Designing a minibinder against a HicB family antitoxin

The target is a HicB family antitoxin from a Verrucomicrobiota toxin-antitoxin system, possibly a single domain of the protein. The binding site spans strands, loops and a helix, and mixes hydrophobic and polar side chains.

Target sequence: MKPTRKQIREHARSYLKVVEWSTADGAFVGSAPPIIGQCCHGETEAQVLRQLTRIVEEWVESFLREGRPLPESTAGKSYSGKFLVRVSPEVHRKAALQAMARGESLNQFVAEAITRA

Starting binder, 92 residues: MLDKFEELMFEQLKRYNKKTFEKFPDAKFDIISENEVILKIGNVSLHVKIEDGNIYATLTVGDKTVEEKVTMNEVFRISLRIAIYFDKKLKQ

Co-folded model of the target and the binder:
């Protein structure tokens, strides 16, 4: 049985959609990371979002028609703000020394570094 | 031999290229087989071939050719860059 348009749209909204200006390309580009890389472009954000929505919907429709389980959702996830990072001892030492030099906790230094990235 | 996700993305690549390059009178997008496509536009040629579960892209720009084993997302990105380049030339 064919999936309904409503079913397709409801599943498709569970995937993160990113529209951004690409300075290198001189255009807006769309992606649905990490599942779908950059896959569409346009002159306006709205043009790209429409294309991207359609691409994600077609992708969802294909999985549903074949009875395949959809990949885990990527949109609307809750983030606690806590995560574990594993780095080399050398990277750990450099970060700790930089934090001390700035009068910050290691957590503060890392959080600022991620924000600037 | 592609996994199912890669299969679906290849079908999306075919649809994307067919629709995108339809508006360019000197572009030719050929679906050679289920597993092989060629885009030719201006001095650019992109040949994508799927063989034994691997994706091979041959990109020619002018007289320079690069052939690599790539991911499906990388192939899509290449097609996107070609499309954007020629869209900008149409506006000039």
């Amino acid at each position: 049985m064919k999936p309904t348009r409503k079913q397709i749209r409801e599943h498709a909204r569970s995937y993160l959609k990113v529209v951004e200006w690409s300075t290198a390309d001189g255009a807006f580009v769309g992606s649905a990371p990490p599942i779908i890389g950059q896959c569409c472009h346009g002159e306006t954000e709205a043009q790209v979002l429409r294309q991207l929505t359609r691409i994600v919907e077609e992708w969802v429709e294909s999985f549903l028609r074949e009875g395949r389980p959809l990949p885990e959702s990527t949109a609307g996830k809750s983030y606690s703000g806590k995560f574990l990072v594993r780095v080399s001892p050398e990277v750990h030492r450099k970060a700790a020394l930089q934090a001390m030099a700035r009068g910050e906790s290691l957590n503060q230094f890392v959080a600022e570094a991620i924000t600037r990235a | 031999m592609l996994d199912k996700f890669e299969e679906l993305m290849f079908e999306q690549l075919k649809r994307y290229n067919k629709k995108t390059f339809e508006k360019f009178p000197d572009a030719k997008f050929d679906i050679i087989s289920e597993n092989e496509v060629i885009l030719k536009i201006g001095n650019v040629s992109l040949h994508v071939k799927i063989e034994d579960g691997n994706i091979y892209a041959t990109l020619t720009v002018g007289d320079k050719t690069v052939e690599e084993k790539v991911t499906m997302n990388e192939v899509f990105r290449i097609s996107l860059r070609i499309a954007i380049y020629f869209d900008k030339k149409l506006k000039q």

The structures here are modeled, so every effect on binding is a prediction and not a measurement. Each round makes one mutation in the working design, the best binder so far.

1. Should L80M be considered a downgrade from the starting design? Result: No, it is predicted to be essentially a lateral move. In binder helix 2, Leu80 rests against target Val29, Gln38, Cys40 and His41. Methionine trades His41 for Cys39, while binder Lys4 loses its salt bridge to target Glu66. Leucine stays.

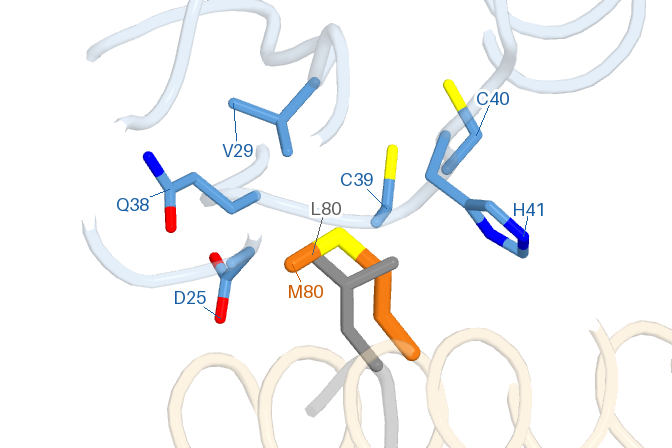
L80M near target Val29 and Gln38 to His41, with the old side chain gray, the new one orange and target residues blue. Only one of the repeated predictions is pictured each time, with dashes for its possible hydrogen bonds; the text counts only contacts that most of the models share.

2. If only mutations that improve predicted binding are kept, does A83R qualify? Result: It qualifies; predicted binding goes up. Ala83 in binder helix 2 only grazes target His41, whereas arginine is long enough to donate a hydrogen bond to the backbone of target Cys39. The binder also shifts, bringing its Gln12 against target Trp59, so the gain may extend beyond the new bond. A83R enters the working design.

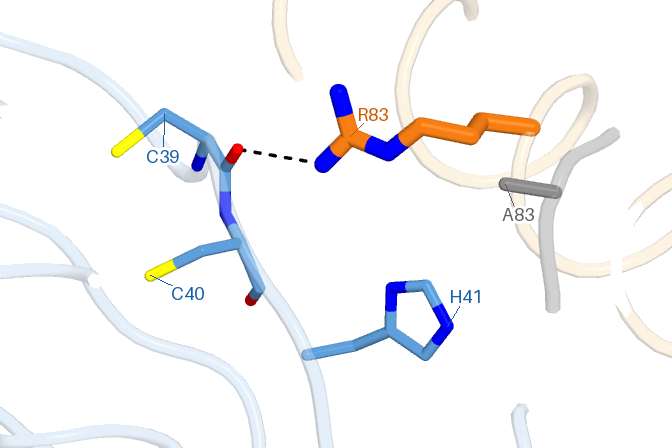
A83R beside target Cys39, Cys40 and His41.

3. How does K19Y alter the interaction with the target? Result: The modeled interaction is diminished. In the working design, Lys19 of helix 1 forms a salt bridge with target Glu58. Uncharged tyrosine finds no lasting partner, and the missing charge pair probably explains the drop. Lysine stays.

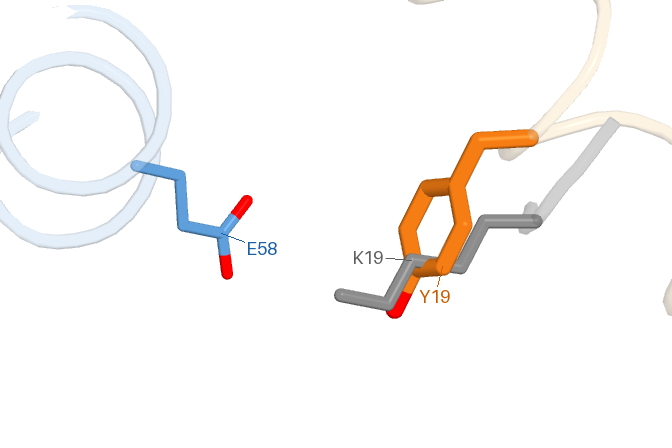
K19Y shown with target Glu58.

4. Does the L80P variant gain or lose affinity? Result: It loses a great deal of predicted affinity. Binder Leu80 lies against the target's strands, but with proline the binder cannot be placed reliably. Proline lacks the backbone hydrogen that a helix needs for bonding, so it likely distorts helix 2. The mutation is discarded.

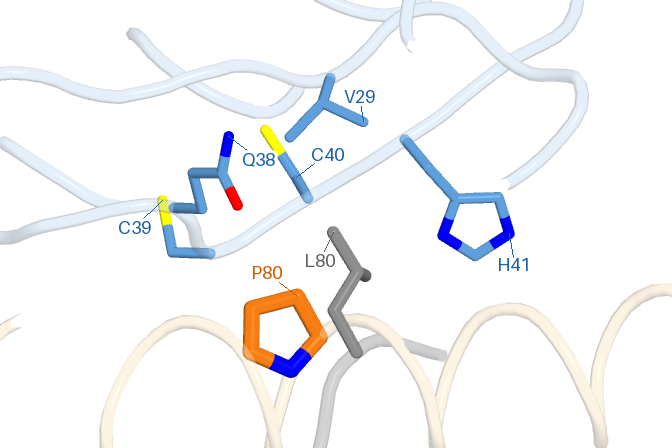
L80P shown with target Val29 and Gln38 to His41.

5. Does L80S reduce how well the binder holds the target? Result: Yes, the predicted hold is reduced. Serine touches and hydrogen-bonds to target Gln38 but gives up leucine's contacts with Val29, Cys40 and His41. A small polar group apparently cannot replace that hydrophobic bulk, and leucine remains.

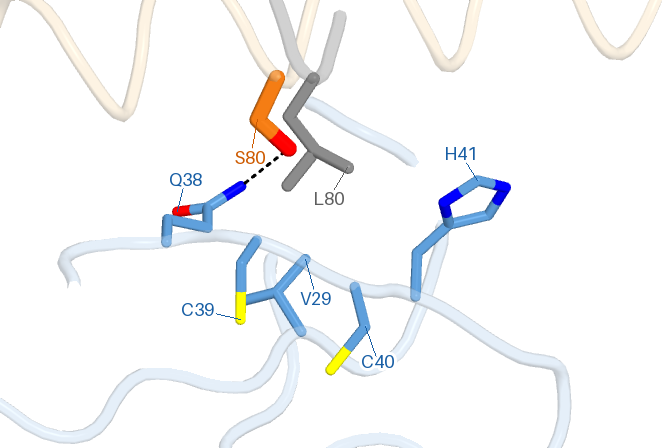
L80S among target Val29, Gln38, Cys40 and His41.

6. Does I84H make a better, worse or equivalent binder? Result: A far worse binder, by prediction. Ile84 in binder helix 2 sits against target Asp25 and His41, while histidine merely brushes Asp25. The pose moves, and binder Arg15 and Tyr16 lose their hydrogen bonds to the target. A flat, polar ring seems a poor substitute for a branched hydrocarbon. Isoleucine stays.

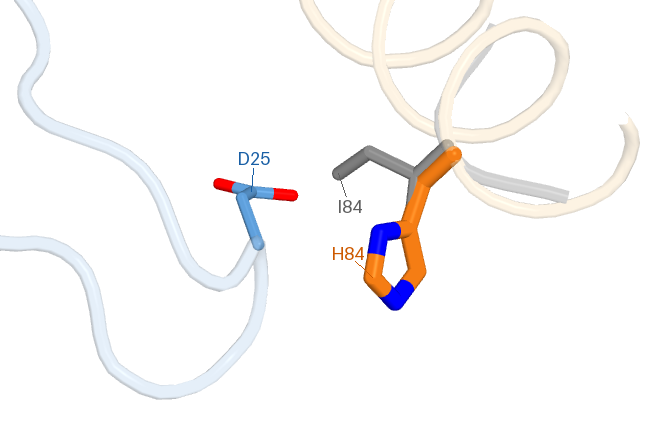
I84H near target Asp25, with the old binder overlaid on the new pose.

7. Is R83E a downgrade from the working design? Result: Yes, a predicted downgrade. Glutamate leans on target His41 but cannot donate arginine's hydrogen bond to the Cys39 backbone. The binder shifts, and its Arg15 loses a bond to target Ser62. This suggests that position 83 benefits from a long donor, and Arg83 is retained.

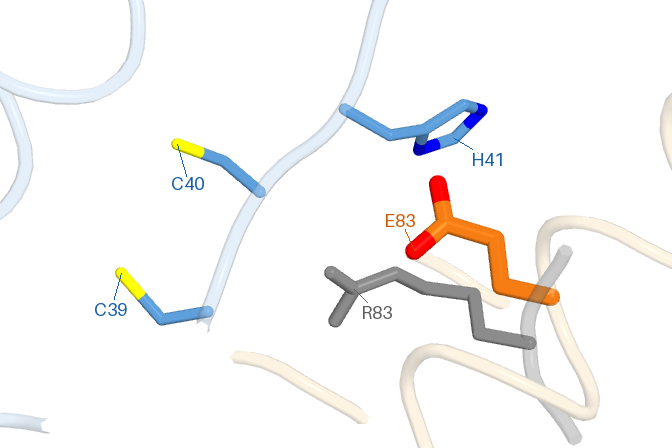
R83E beside target Cys39, Cys40 and His41.

8. Does R15S qualify as an improvement? Result: It doesn't; predicted binding falls sharply. Arg15 in binder helix 1 hydrogen-bonds to Ser62 on the target helix. Serine, presumably too short to cross the gap, makes no persistent contact. Arginine stays.

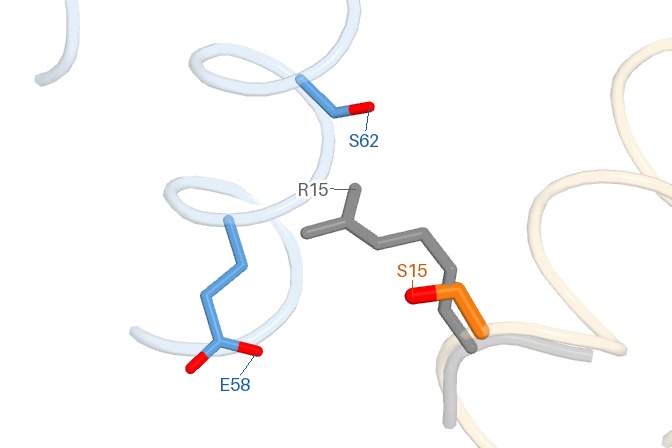
R15S shown with target Glu58 and Ser62.

9. What does R15E do to the interaction? Result: The computed interaction is diminished. Glutamate also forfeits the bond to target Ser62 and finds no replacement. Why it costs less than serine is unclear from the contacts. The binder keeps Arg15.

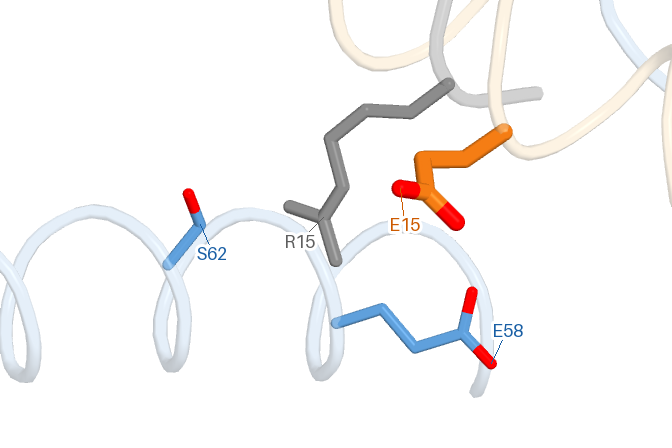
R15E shown with target Glu58 and Ser62.

10. Is affinity gained or lost with I84P? Result: Predicted affinity is lost, by a wide margin. Binder Ile84 contacts target Asp25 and His41, whereas the proline variant has no dependable bound arrangement. As at position 80, disruption of helix 2 is a plausible cause. The working design is unchanged.

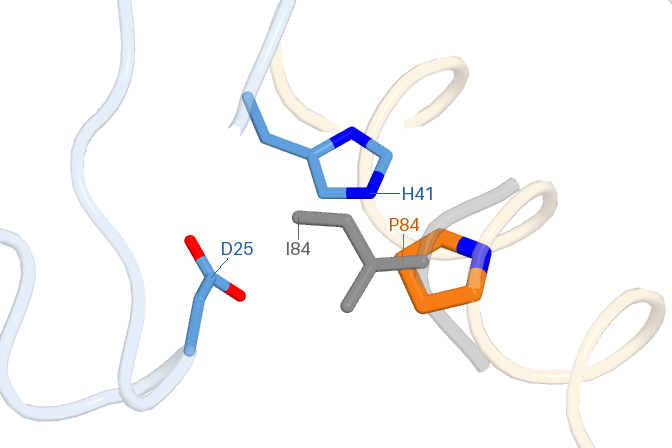
I84P near target Asp25 and His41, with the variant overlaid on the earlier design's pose.

11. Does Q12L loosen the binder's hold? Result: No, the predicted hold becomes firmer. Gln12 in binder helix 1 already touches target Trp59; leucine keeps that contact and adds Ser62. A nonpolar side chain probably suits the broad tryptophan ring better than an amide does. Binder Phe5 also moves from target Pro34 and Ile35 to Phe63 and Pro71. The working design becomes Q12L/A83R.

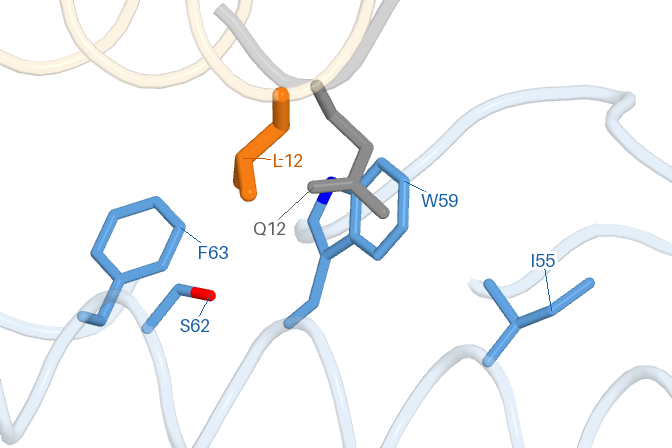
Q12L among target Ile55, Trp59, Ser62 and Phe63.

12. How does Y16R rate: better, worse or equivalent? Result: A worse binder in the prediction. Tyr16 in binder helix 1 hydrogen-bonds to the backbone of target Cys39 and lies against Ile55 and Trp59. Arginine preserves the bond and the Ile55 contact but loses Trp59, suggesting that the aromatic ring matters. Tyrosine stays.

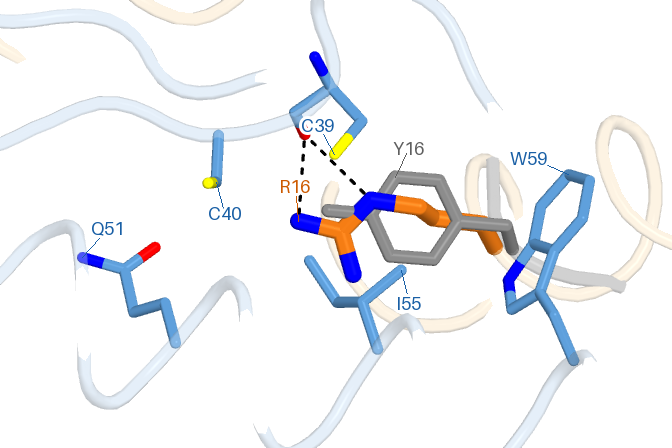
Y16R near target Cys39, Ile55 and Trp59.

13. Should M9T count as a downgrade? Result: No, the prediction is essentially a lateral move. Met9 in binder helix 1 reaches target Ile36 and Trp59, and the shorter threonine keeps only Trp59. Gains elsewhere, such as binder Leu8 meeting target Glu66, may offset the loss. Methionine is retained.

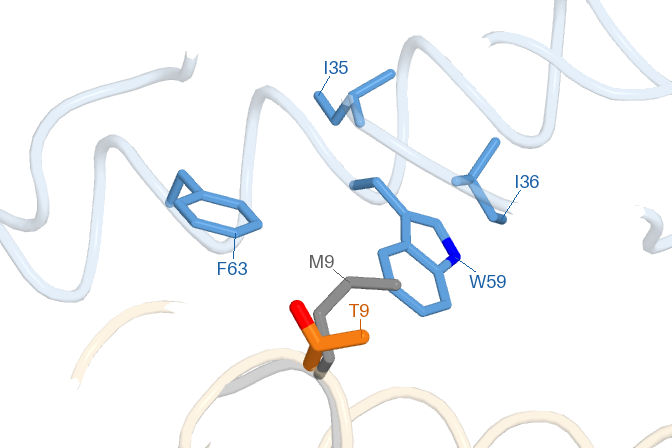
M9T near target Ile35, Ile36, Trp59 and Phe63.

14. Does L8I earn a place by improving predicted binding? Result: It doesn't; predicted binding is flat. Leu8 in binder helix 1 touches target Ser62, Phe63 and Arg68. Isoleucine drops Ser62 but keeps the others, apparently enough for a similarly sized hydrophobic residue to serve. Leucine stays.

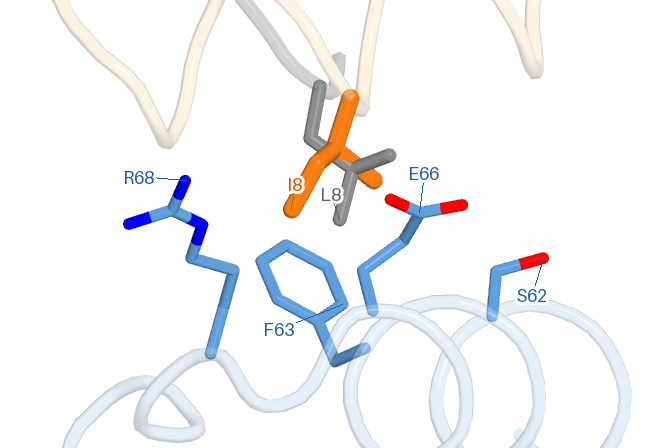
L8I near target Ser62, Phe63, Glu66 and Arg68.

15. How does L80M alter the interaction in the current working design? Result: The predicted interaction is enhanced. Binder Leu80 now touches target Val29 and Gln38 through His41, and methionine keeps all but His41. The new contacts come from its neighbors: binder Arg77 forms a backbone-to-backbone hydrogen bond with target Gln38, though it loses a salt bridge to Asp25, and binder Arg81 and Ile84 settle against target Asp25 and Ala27, respectively. Flexible methionine may let helix 2 seat better, in a way unavailable before Q12L/A83R. L80M is carried forward.

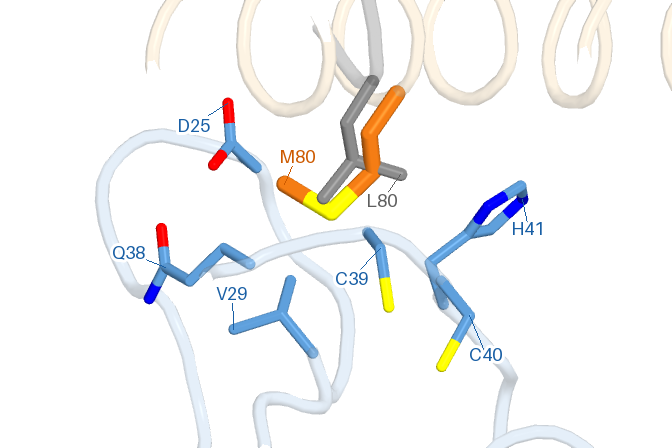
L80M among target Asp25, Val29 and Gln38 to His41.

16. Does the I84R variant gain or lose affinity? Result: It suffers a large loss of predicted affinity. Binder Ile84 fits against target Asp25, Ala27 and His41, but arginine yields no trustworthy pose. Despite the nearby aspartate, a long charged side chain may simply not fit. Isoleucine remains.

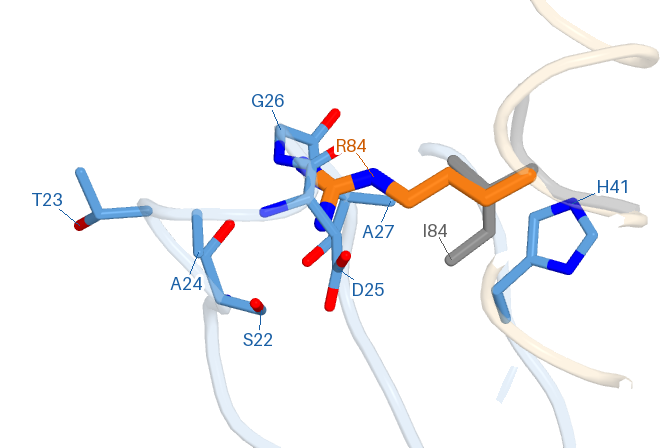
I84R near target Asp25, Ala27 and His41, with the variant overlaid on the earlier design's pose.

17. Does R77K weaken the hold on the target? Result: No, the predicted hold is about the same. At this position in binder helix 2, lysine keeps the backbone bond and packing with target Gln38 but lacks arginine's additional hydrogen bond to it. That bond appears dispensable, but with no gain, arginine stays.

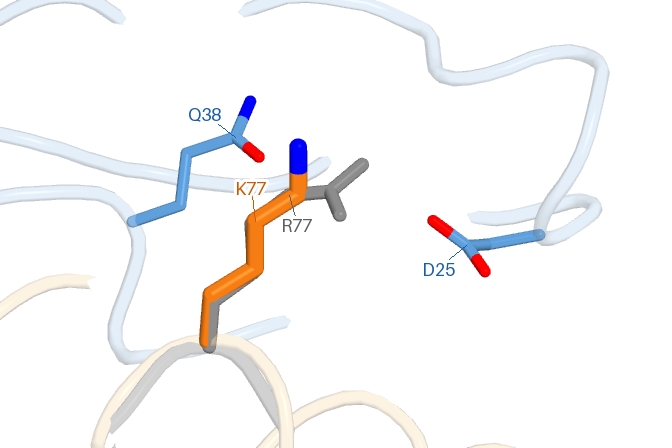
R77K beside target Asp25 and Gln38.

The best design overall is Q12L/L80M/A83R. It is predicted to bind far better than the start, and its interface is modeled with confidence.

Final sequence: MLDKFEELMFELLKRYNKKTFEKFPDAKFDIISENEVILKIGNVSLHVKIEDGNIYATLTVGDKTVEEKVTMNEVFRISMRIRIYFDKKLKQ

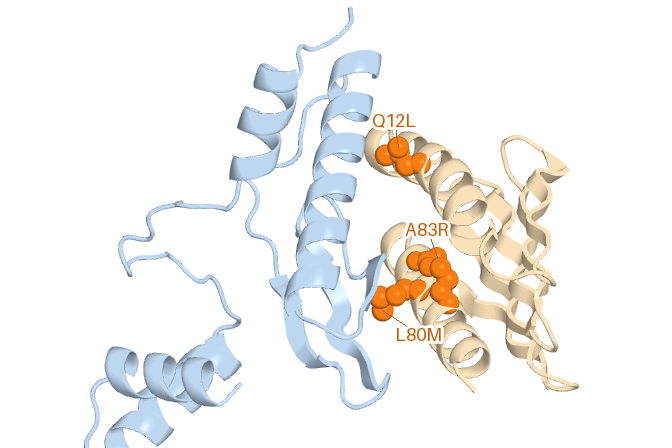
The whole final complex, with the target pale blue, the binder pale orange and the Q12L/L80M/A83R side chains as orange spheres.

What does this target want? Along binder helix 1, the predictions favor nonpolar cover for target Trp59, with leucine at 12 and an aromatic tyrosine at 16, plus arginine at 15 to reach target Ser62. Lysine is preferred over tyrosine at 19. Positions 8 and 9 are more forgiving, accepting isoleucine and threonine, respectively.

Along binder helix 2, they favor a sizable hydrophobic residue at 80, with methionine ahead of leucine only in the later design. They also favor arginine at 83 to bond with the backbone of target Cys39, and compact, nonpolar isoleucine at 84, while either arginine or lysine serves at 77. They argue against proline in this helix, serine at 80, glutamate at 83, and histidine or arginine at 84.